The target is a winged helix-turn-helix domain-containing protein from Thermus scotoductus.

Target sequence: ARLRRGEVRPRRVEVGEVVLEVEARRVLKGSLPIGLTAKEYQVLELLVLNRGRVFSKDEILERIWGPGYEGESNLVEVYVKNLRKKLGEEVIETIRGLGYRVPG

Starting nanobody, numbered sequentially: QVQLVESGGGLVQAGGSLRLSCAASGSVSIIDRMGWYRQAPGKERELVAAIYAEVDFTYYADSVKGRFTISRDNAKNTVYLQMNSLKPEDTAVYYCAADDYYNTNRYWGQGTQVTVSS

Predicted structure:
Amino acid sequence: ARLRRGEVRPRRVEVGEVVLEVEARRVLKGSLPIGLTAKEYQVLELLVLNRGRVFSKDEILERIWGPGYEGESNLVEVYVKNLRKKLGEEVIETIRGLGYRVPG
Amino acid sequence: QVQLVESGGGLVQAGGSLRLSCAASGSVSIIDRMGWYRQAPGKERELVAAIYAEVDFTYYADSVKGRFTISRDNAKNTVYLQMNSLKPEDTAVYYCAADDYYNTNRYWGQGTQVTVSS
């Protein structure tokens, strides 16, 4: 068999023109590979793999930078801005007063 | 592994200035954030200022905003803390810290004493 019990096949997730290749930690827009930093990828992966769910800035900060991280959650805003610049404005929705979501 | 070496501490009169330096060596490409913490006698260690490798973003504790400036020289892998208008309350051991991209490790320097006399 191709897989043993408990093994997961490489995962490819598409959001509009954006493609996330999870095992390769690679992102494409259309057919074009898009370079993301480690933190940019981590933020995108969290949202894409949980598409439809709203994450607050504090929750993203905790998930990606760790619980008890000494810093300001508006750091997350900078990463979302950078992701939108690289991947398109529609890739991540702002849910006013609540946080961010990948549609879906 | 990352090694951090601080310098620039000392004794200064209130209202004076000091510049701290923290030179990073080793696996410096893994560093996401460098920052300065301080610990006064009998108090908890607190984050004072931080600078990020990938983004134009700096953090300052409220107690130092407008007086302290963090900066980086990427060619030297060195972070600086310019401390102006120093107050006796700024007296502490100042520690440089570096966090990696995966938040699995935090590296610390040995600390440098800053003493502000009134």

All structures and binding changes here are computed, and none was measured in the lab.

The first step mutates the binder's Arg106 to Leu in CDR3, and predicted binding is essentially unchanged. The salt bridge to target Glu70 disappears, but binder Arg33 gains one with target Glu72. Other hydrogen bonds rearrange too, which may offset the loss. The starting design remains the baseline.

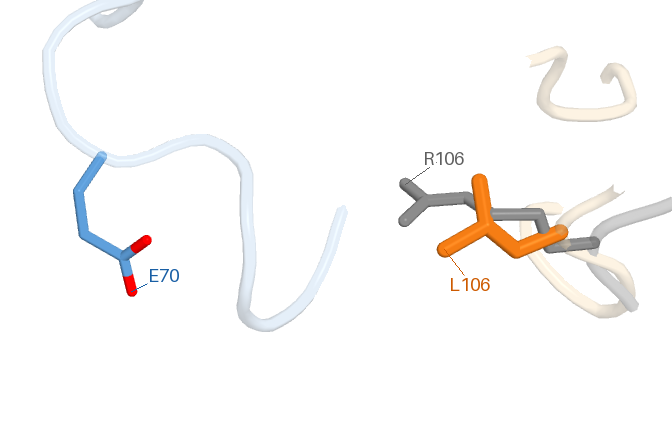
Arg106 to Leu near Glu70, with the old side chain in gray, the new one in orange and target residues in blue. The close-ups each come from a single predicted structure, whose polar contacts are dashed; the text counts only contacts that most of the models share.

Next come Arg33 to Lys in CDR1 and Tyr101 to Arg in CDR3, a pair that ranks lower. Lys33 still hydrogen bonds to the backbone of target Glu70 but gives up arginine's contacts with target Tyr69, while Arg101 loses the packing on target Ala38. Either loss could be responsible.

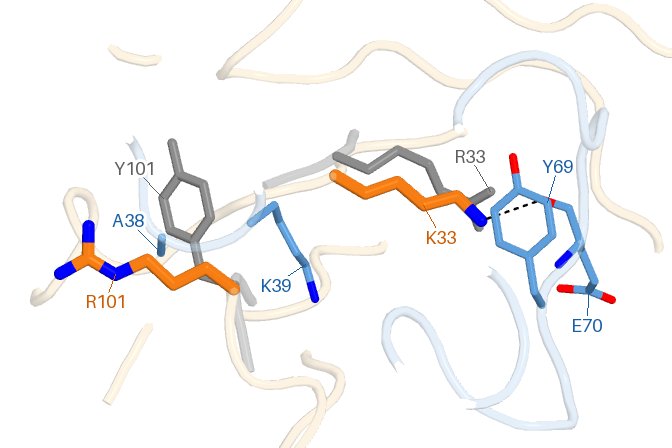
Arg33 to Lys and Tyr101 to Arg, with target Ala38, Lys39, Tyr69 and Glu70.

Asp32 to Tyr in CDR1, together with Tyr52 to Leu in CDR2, is strongly disfavored by the calculation, which finds no reliable binding mode. In the baseline, Asp32 lies against target Lys39 and hydrogen bonds to Trp65, while Tyr52 hydrogen bonds to target Tyr69. Leucine cannot make that bond, and tyrosine may crowd position 32.

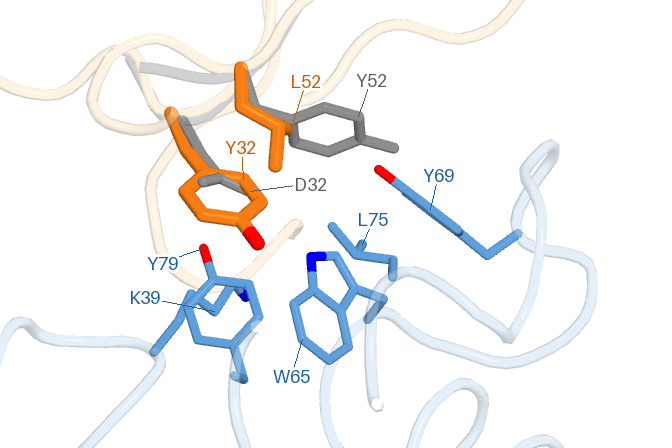
Asp32 to Tyr and Tyr52 to Leu, overlaid on the earlier pose near target Lys39, Trp65 and Tyr69.

Combining Asp32 to Trp with Asp99 to Arg in CDR3 also ranks far lower, leaving the docking uncertain. Asp99 has no lasting target contact. The pair adds bulk and positive charge and removes the acid beside target Lys39, but the individual effects cannot be separated.

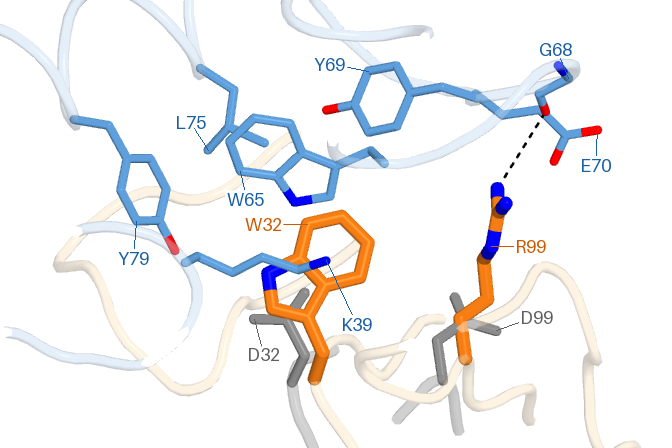
Asp32 to Trp and Asp99 to Arg, with target Lys39, Trp65, Tyr69 and Glu70.

Phe57 to Leu in CDR2 is predicted to improve binding. The ring rested on target Asn74 and Leu75, whereas leucine packs against Glu72, Leu75 and Val78, suggesting that its branched shape better suits this partly hydrophobic patch. Binder Tyr52 gains packing and a backbone hydrogen bond at target Glu72, although binder Arg33 lets go of target Tyr69. This design becomes the baseline.

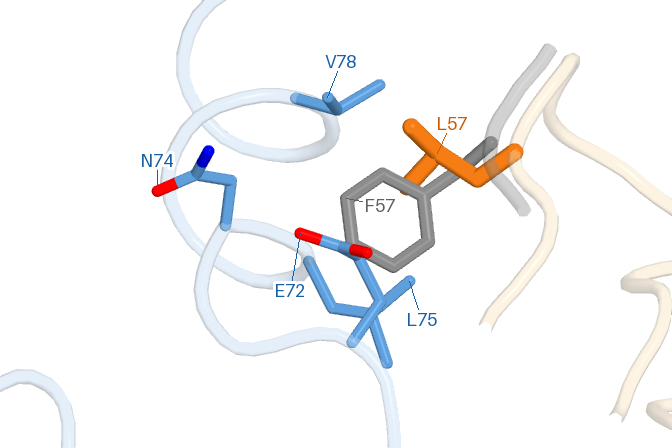
Phe57 to Leu, with target Glu72, Asn74, Leu75 and Val78.

With Tyr52 to Ser and Leu57 to Ile, predicted binding is sharply reduced, and the model cannot settle on a placement. Serine is probably too short to replace tyrosine's contacts, and isoleucine branches closer to the backbone than leucine. Both mutations affect residues that packed on target Glu72 and Leu75.

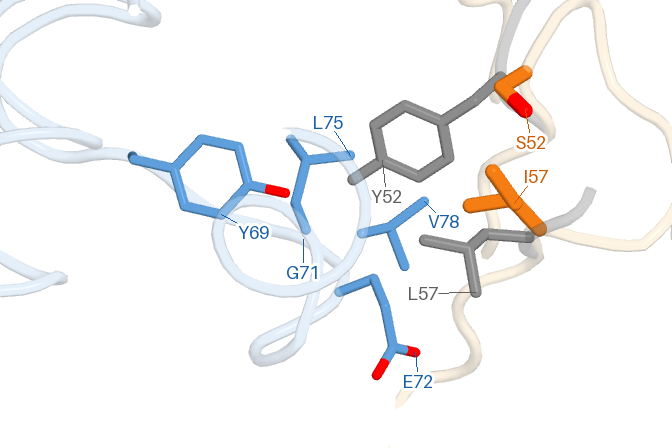
Tyr52 to Ser and Leu57 to Ile, overlaid on the earlier pose near target Tyr69, Glu72, Leu75 and Val78.

Tyr101 to Arg, now alone, underperforms badly in silico and yields no dependable complex. The tyrosine packed on target Ala38 and Lys39, with its backbone hydrogen bonding to Lys39 and Gln42. A positive charge near that lysine may be unwelcome in this version of the binder.

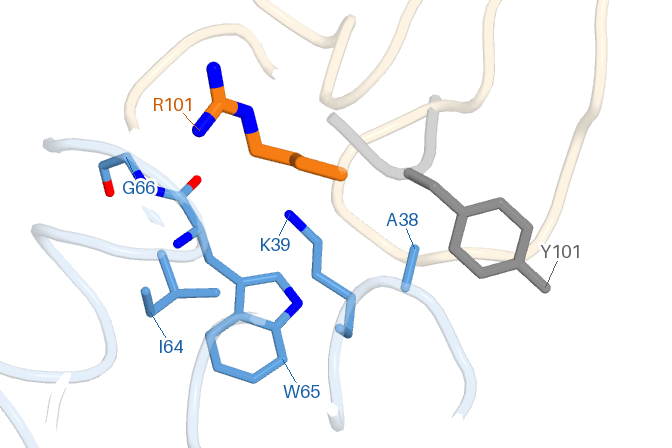
Tyr101 to Arg, with target Ala38, Lys39 and Trp65.

The following step pairs Arg33 to Trp with Leu57 to Met, and ranks much lower. No trustworthy arrangement emerges. A rigid indole may not reproduce arginine's hydrogen bond to the backbone of target Glu70, and unbranched methionine may fit leucine's patch less well.

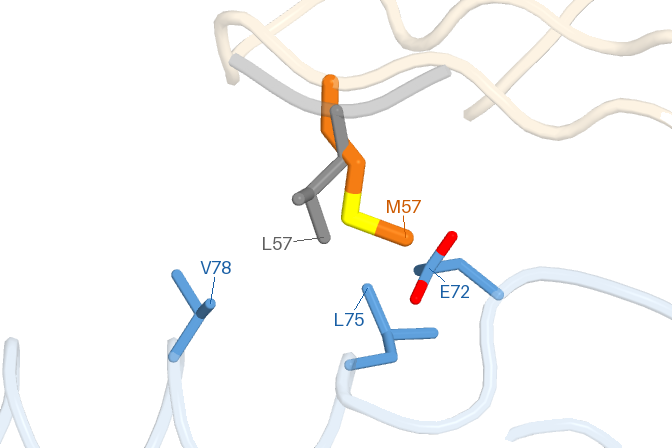
Leu57 to Met, overlaid on the earlier pose near target Glu72, Leu75 and Val78.

Tyr52 to Phe is predicted to impair binding severely. Removing just the hydroxyl costs the hydrogen bonds to target Tyr69 and the Glu72 backbone, leaving only packing on Leu75. Some CDR3 hydrogen bonds vanish as well, so the hydroxyl probably helps position the wider interface.

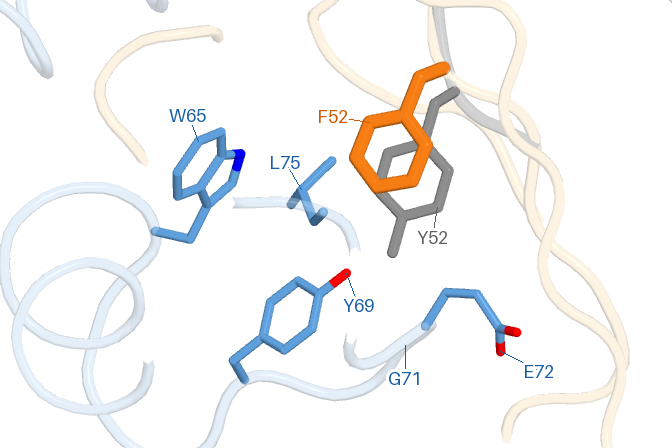
Tyr52 to Phe, with target Tyr69, Glu72 and Leu75.

After Glu54 to His in CDR2, predicted binding is about the same. Histidine still packs on target Thr37 but loses glutamate's hydrogen bonds to Thr37 and Tyr79, which therefore appear dispensable. The baseline keeps Glu54.

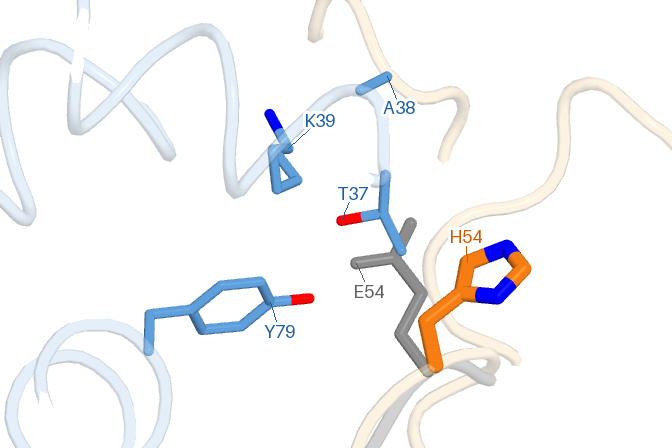
Glu54 to His, with target Thr37 and Tyr79.

Arg33 to Asn is heavily disfavored by the calculation, and the binder's position becomes uncertain. Arginine hydrogen bonded to the backbone of target Glu70, in an acidic loop. Asparagine can donate hydrogen bonds too, so the shorter reach or missing charge is the likely problem.

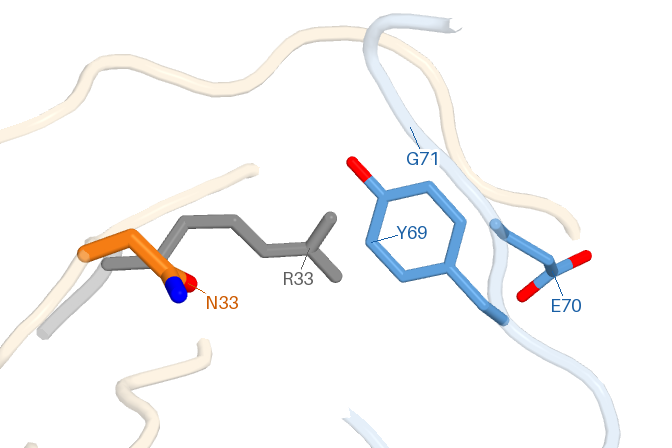
Arg33 to Asn, overlaid on the earlier pose near target Tyr69, Glu70 and Gly71.

Mutating Tyr59 to Leu in CDR2 and Tyr102 to Ile in CDR3 greatly reduces predicted binding, with no convincing docked structure. Tyr59 lay against target Gly71 and Glu72, where a flat ring may suit the exposed backbone. Tyr102 only grazed the target, but its mutation cannot be cleared of blame.

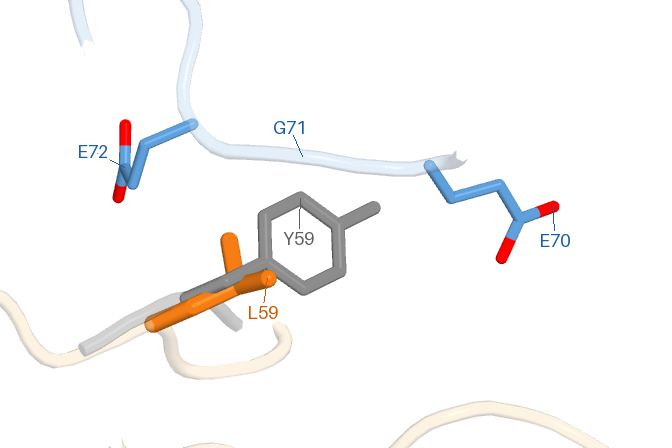
Tyr59 to Leu, with target Glu70, Gly71 and Glu72.

Tyr101 to Gly ranks far below the baseline. The backbone hydrogen bond to target Gln42 survives, but the one to Lys39 goes, along with the packing on Ala38 and Lys39. Binder Asp32 also loses its bond to target Trp65, hinting that a side chain here steadies neighboring loops.

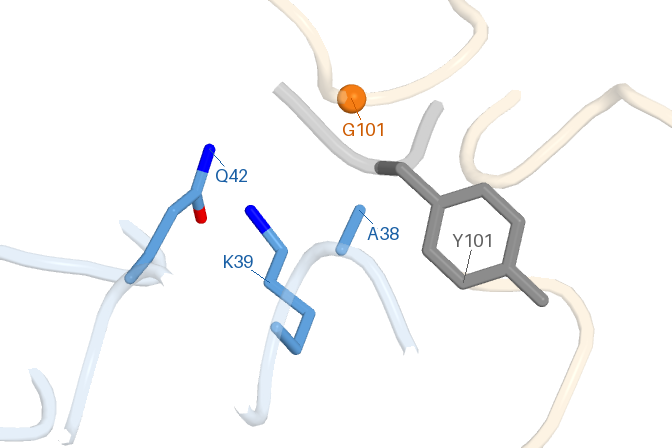
Tyr101 to Gly, with target Ala38, Lys39 and Gln42.

Together, Tyr52 to Phe and Tyr101 to Phe underperform in silico. Phe101 preserves tyrosine's contacts, while Phe52 packs on target Tyr69 and Leu75 without hydrogen bonding. The drop is milder than with Phe52 alone and again points to the hydroxyl at position 52.

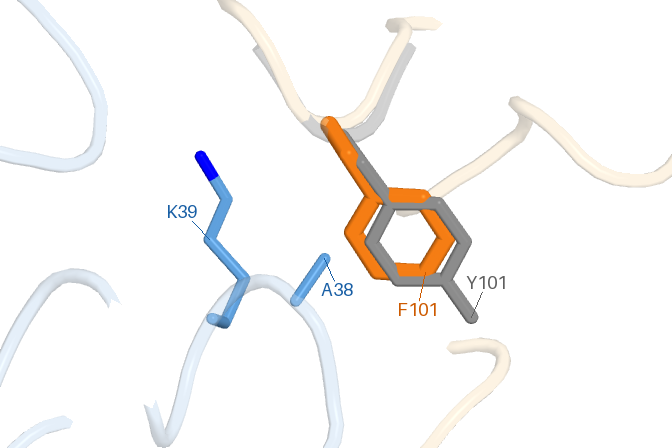
Tyr101 to Phe, with target Ala38 and Lys39.

Glu54 to Asp with Tyr101 to Arg outperforms the baseline in silico. Asp54 keeps only the packing on target Thr37. Arg101 packs on target Ala38 and keeps the backbone hydrogen bond to Gln42, while binder Tyr102 gains packing on Ala38.

These contacts do not readily explain the gain. Arg101 alone ranked far lower, so its effect seems to depend on position 54, and Asp54 is never tested separately. Both mutations enter the baseline.

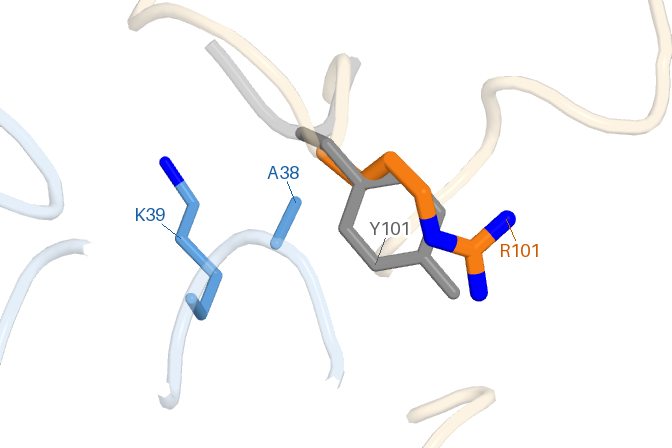
Tyr101 to Arg, with target Ala38 and Lys39.

Arg33 to Val plus Arg101 to Ser ranks much lower, and the model no longer places the binder with confidence. Valine's side chain cannot hydrogen bond to the backbone of target Glu70, and serine offers little to pack against target Ala38. Either could contribute.

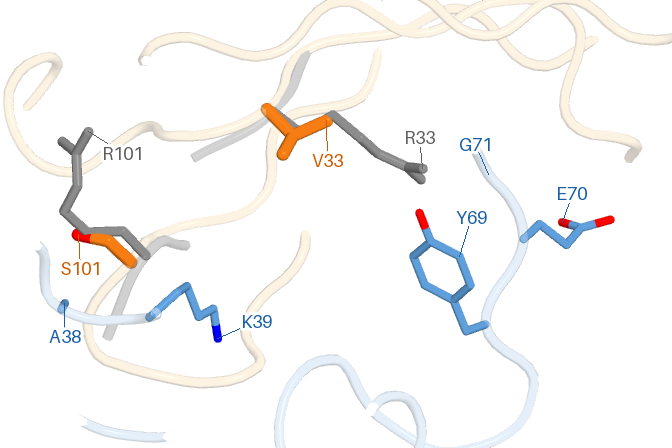
Arg33 to Val and Arg101 to Ser, overlaid on the earlier pose near target Ala38, Lys39 and Glu70.

Tyr52 to Ile is predicted to impair binding substantially, with no well-defined complex. Isoleucine lacks both the ring that packed on target Glu72 and Leu75 and the hydroxyl that reached Tyr69, so hydrophobicity alone seems insufficient.

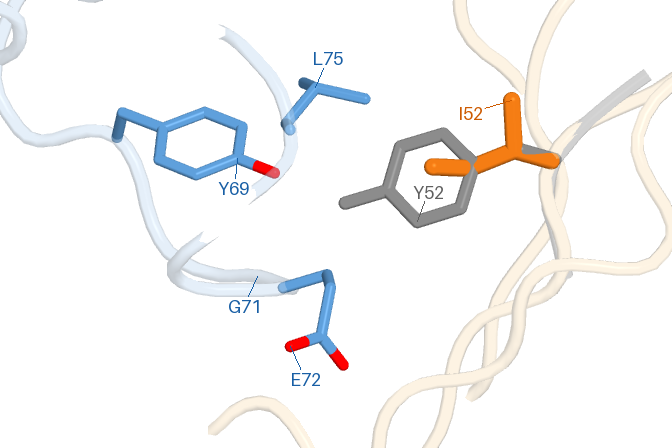
Tyr52 to Ile, overlaid on the earlier pose near target Tyr69, Glu72 and Leu75.

The best design carries Phe57 to Leu, Glu54 to Asp and Tyr101 to Arg. It ranks far higher than the starting nanobody, and its interface is predicted with confidence.

Final sequence: QVQLVESGGGLVQAGGSLRLSCAASGSVSIIDRMGWYRQAPGKERELVAAIYADVDLTYYADSVKGRFTISRDNAKNTVYLQMNSLKPEDTAVYYCAADDRYNTNRYWGQGTQVTVSS

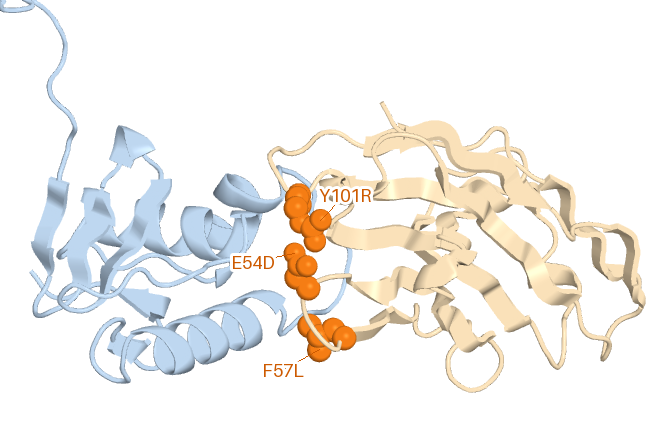
The final complex, with the target in pale blue, the binder in pale orange and mutated side chains as orange spheres.

Against this target, the predictions favor a binder that engages the loop from Tyr69 to Glu72 and the helix beside it. Binder position 52 needs tyrosine, whose ring packs while its hydroxyl hydrogen bonds, and every design that replaced it ranked lower. Position 33 favors a long, positive arginine reaching the backbone of target Glu70. Position 57 prefers leucine to phenylalanine against target Leu75 and Val78. Binder Asp32 and Tyr59 are reasonable to keep, though they were only mutated in pairs.

Near target Thr37 and Ala38, the calculation favors Asp54 and Arg101 in combination, while the hydrogen bonds from Glu54 and the salt bridge from Arg106 appear optional. It argues against shortening Arg33, removing the Tyr52 hydroxyl, stripping position 101 to glycine, or introducing Arg101 while Glu54 remains.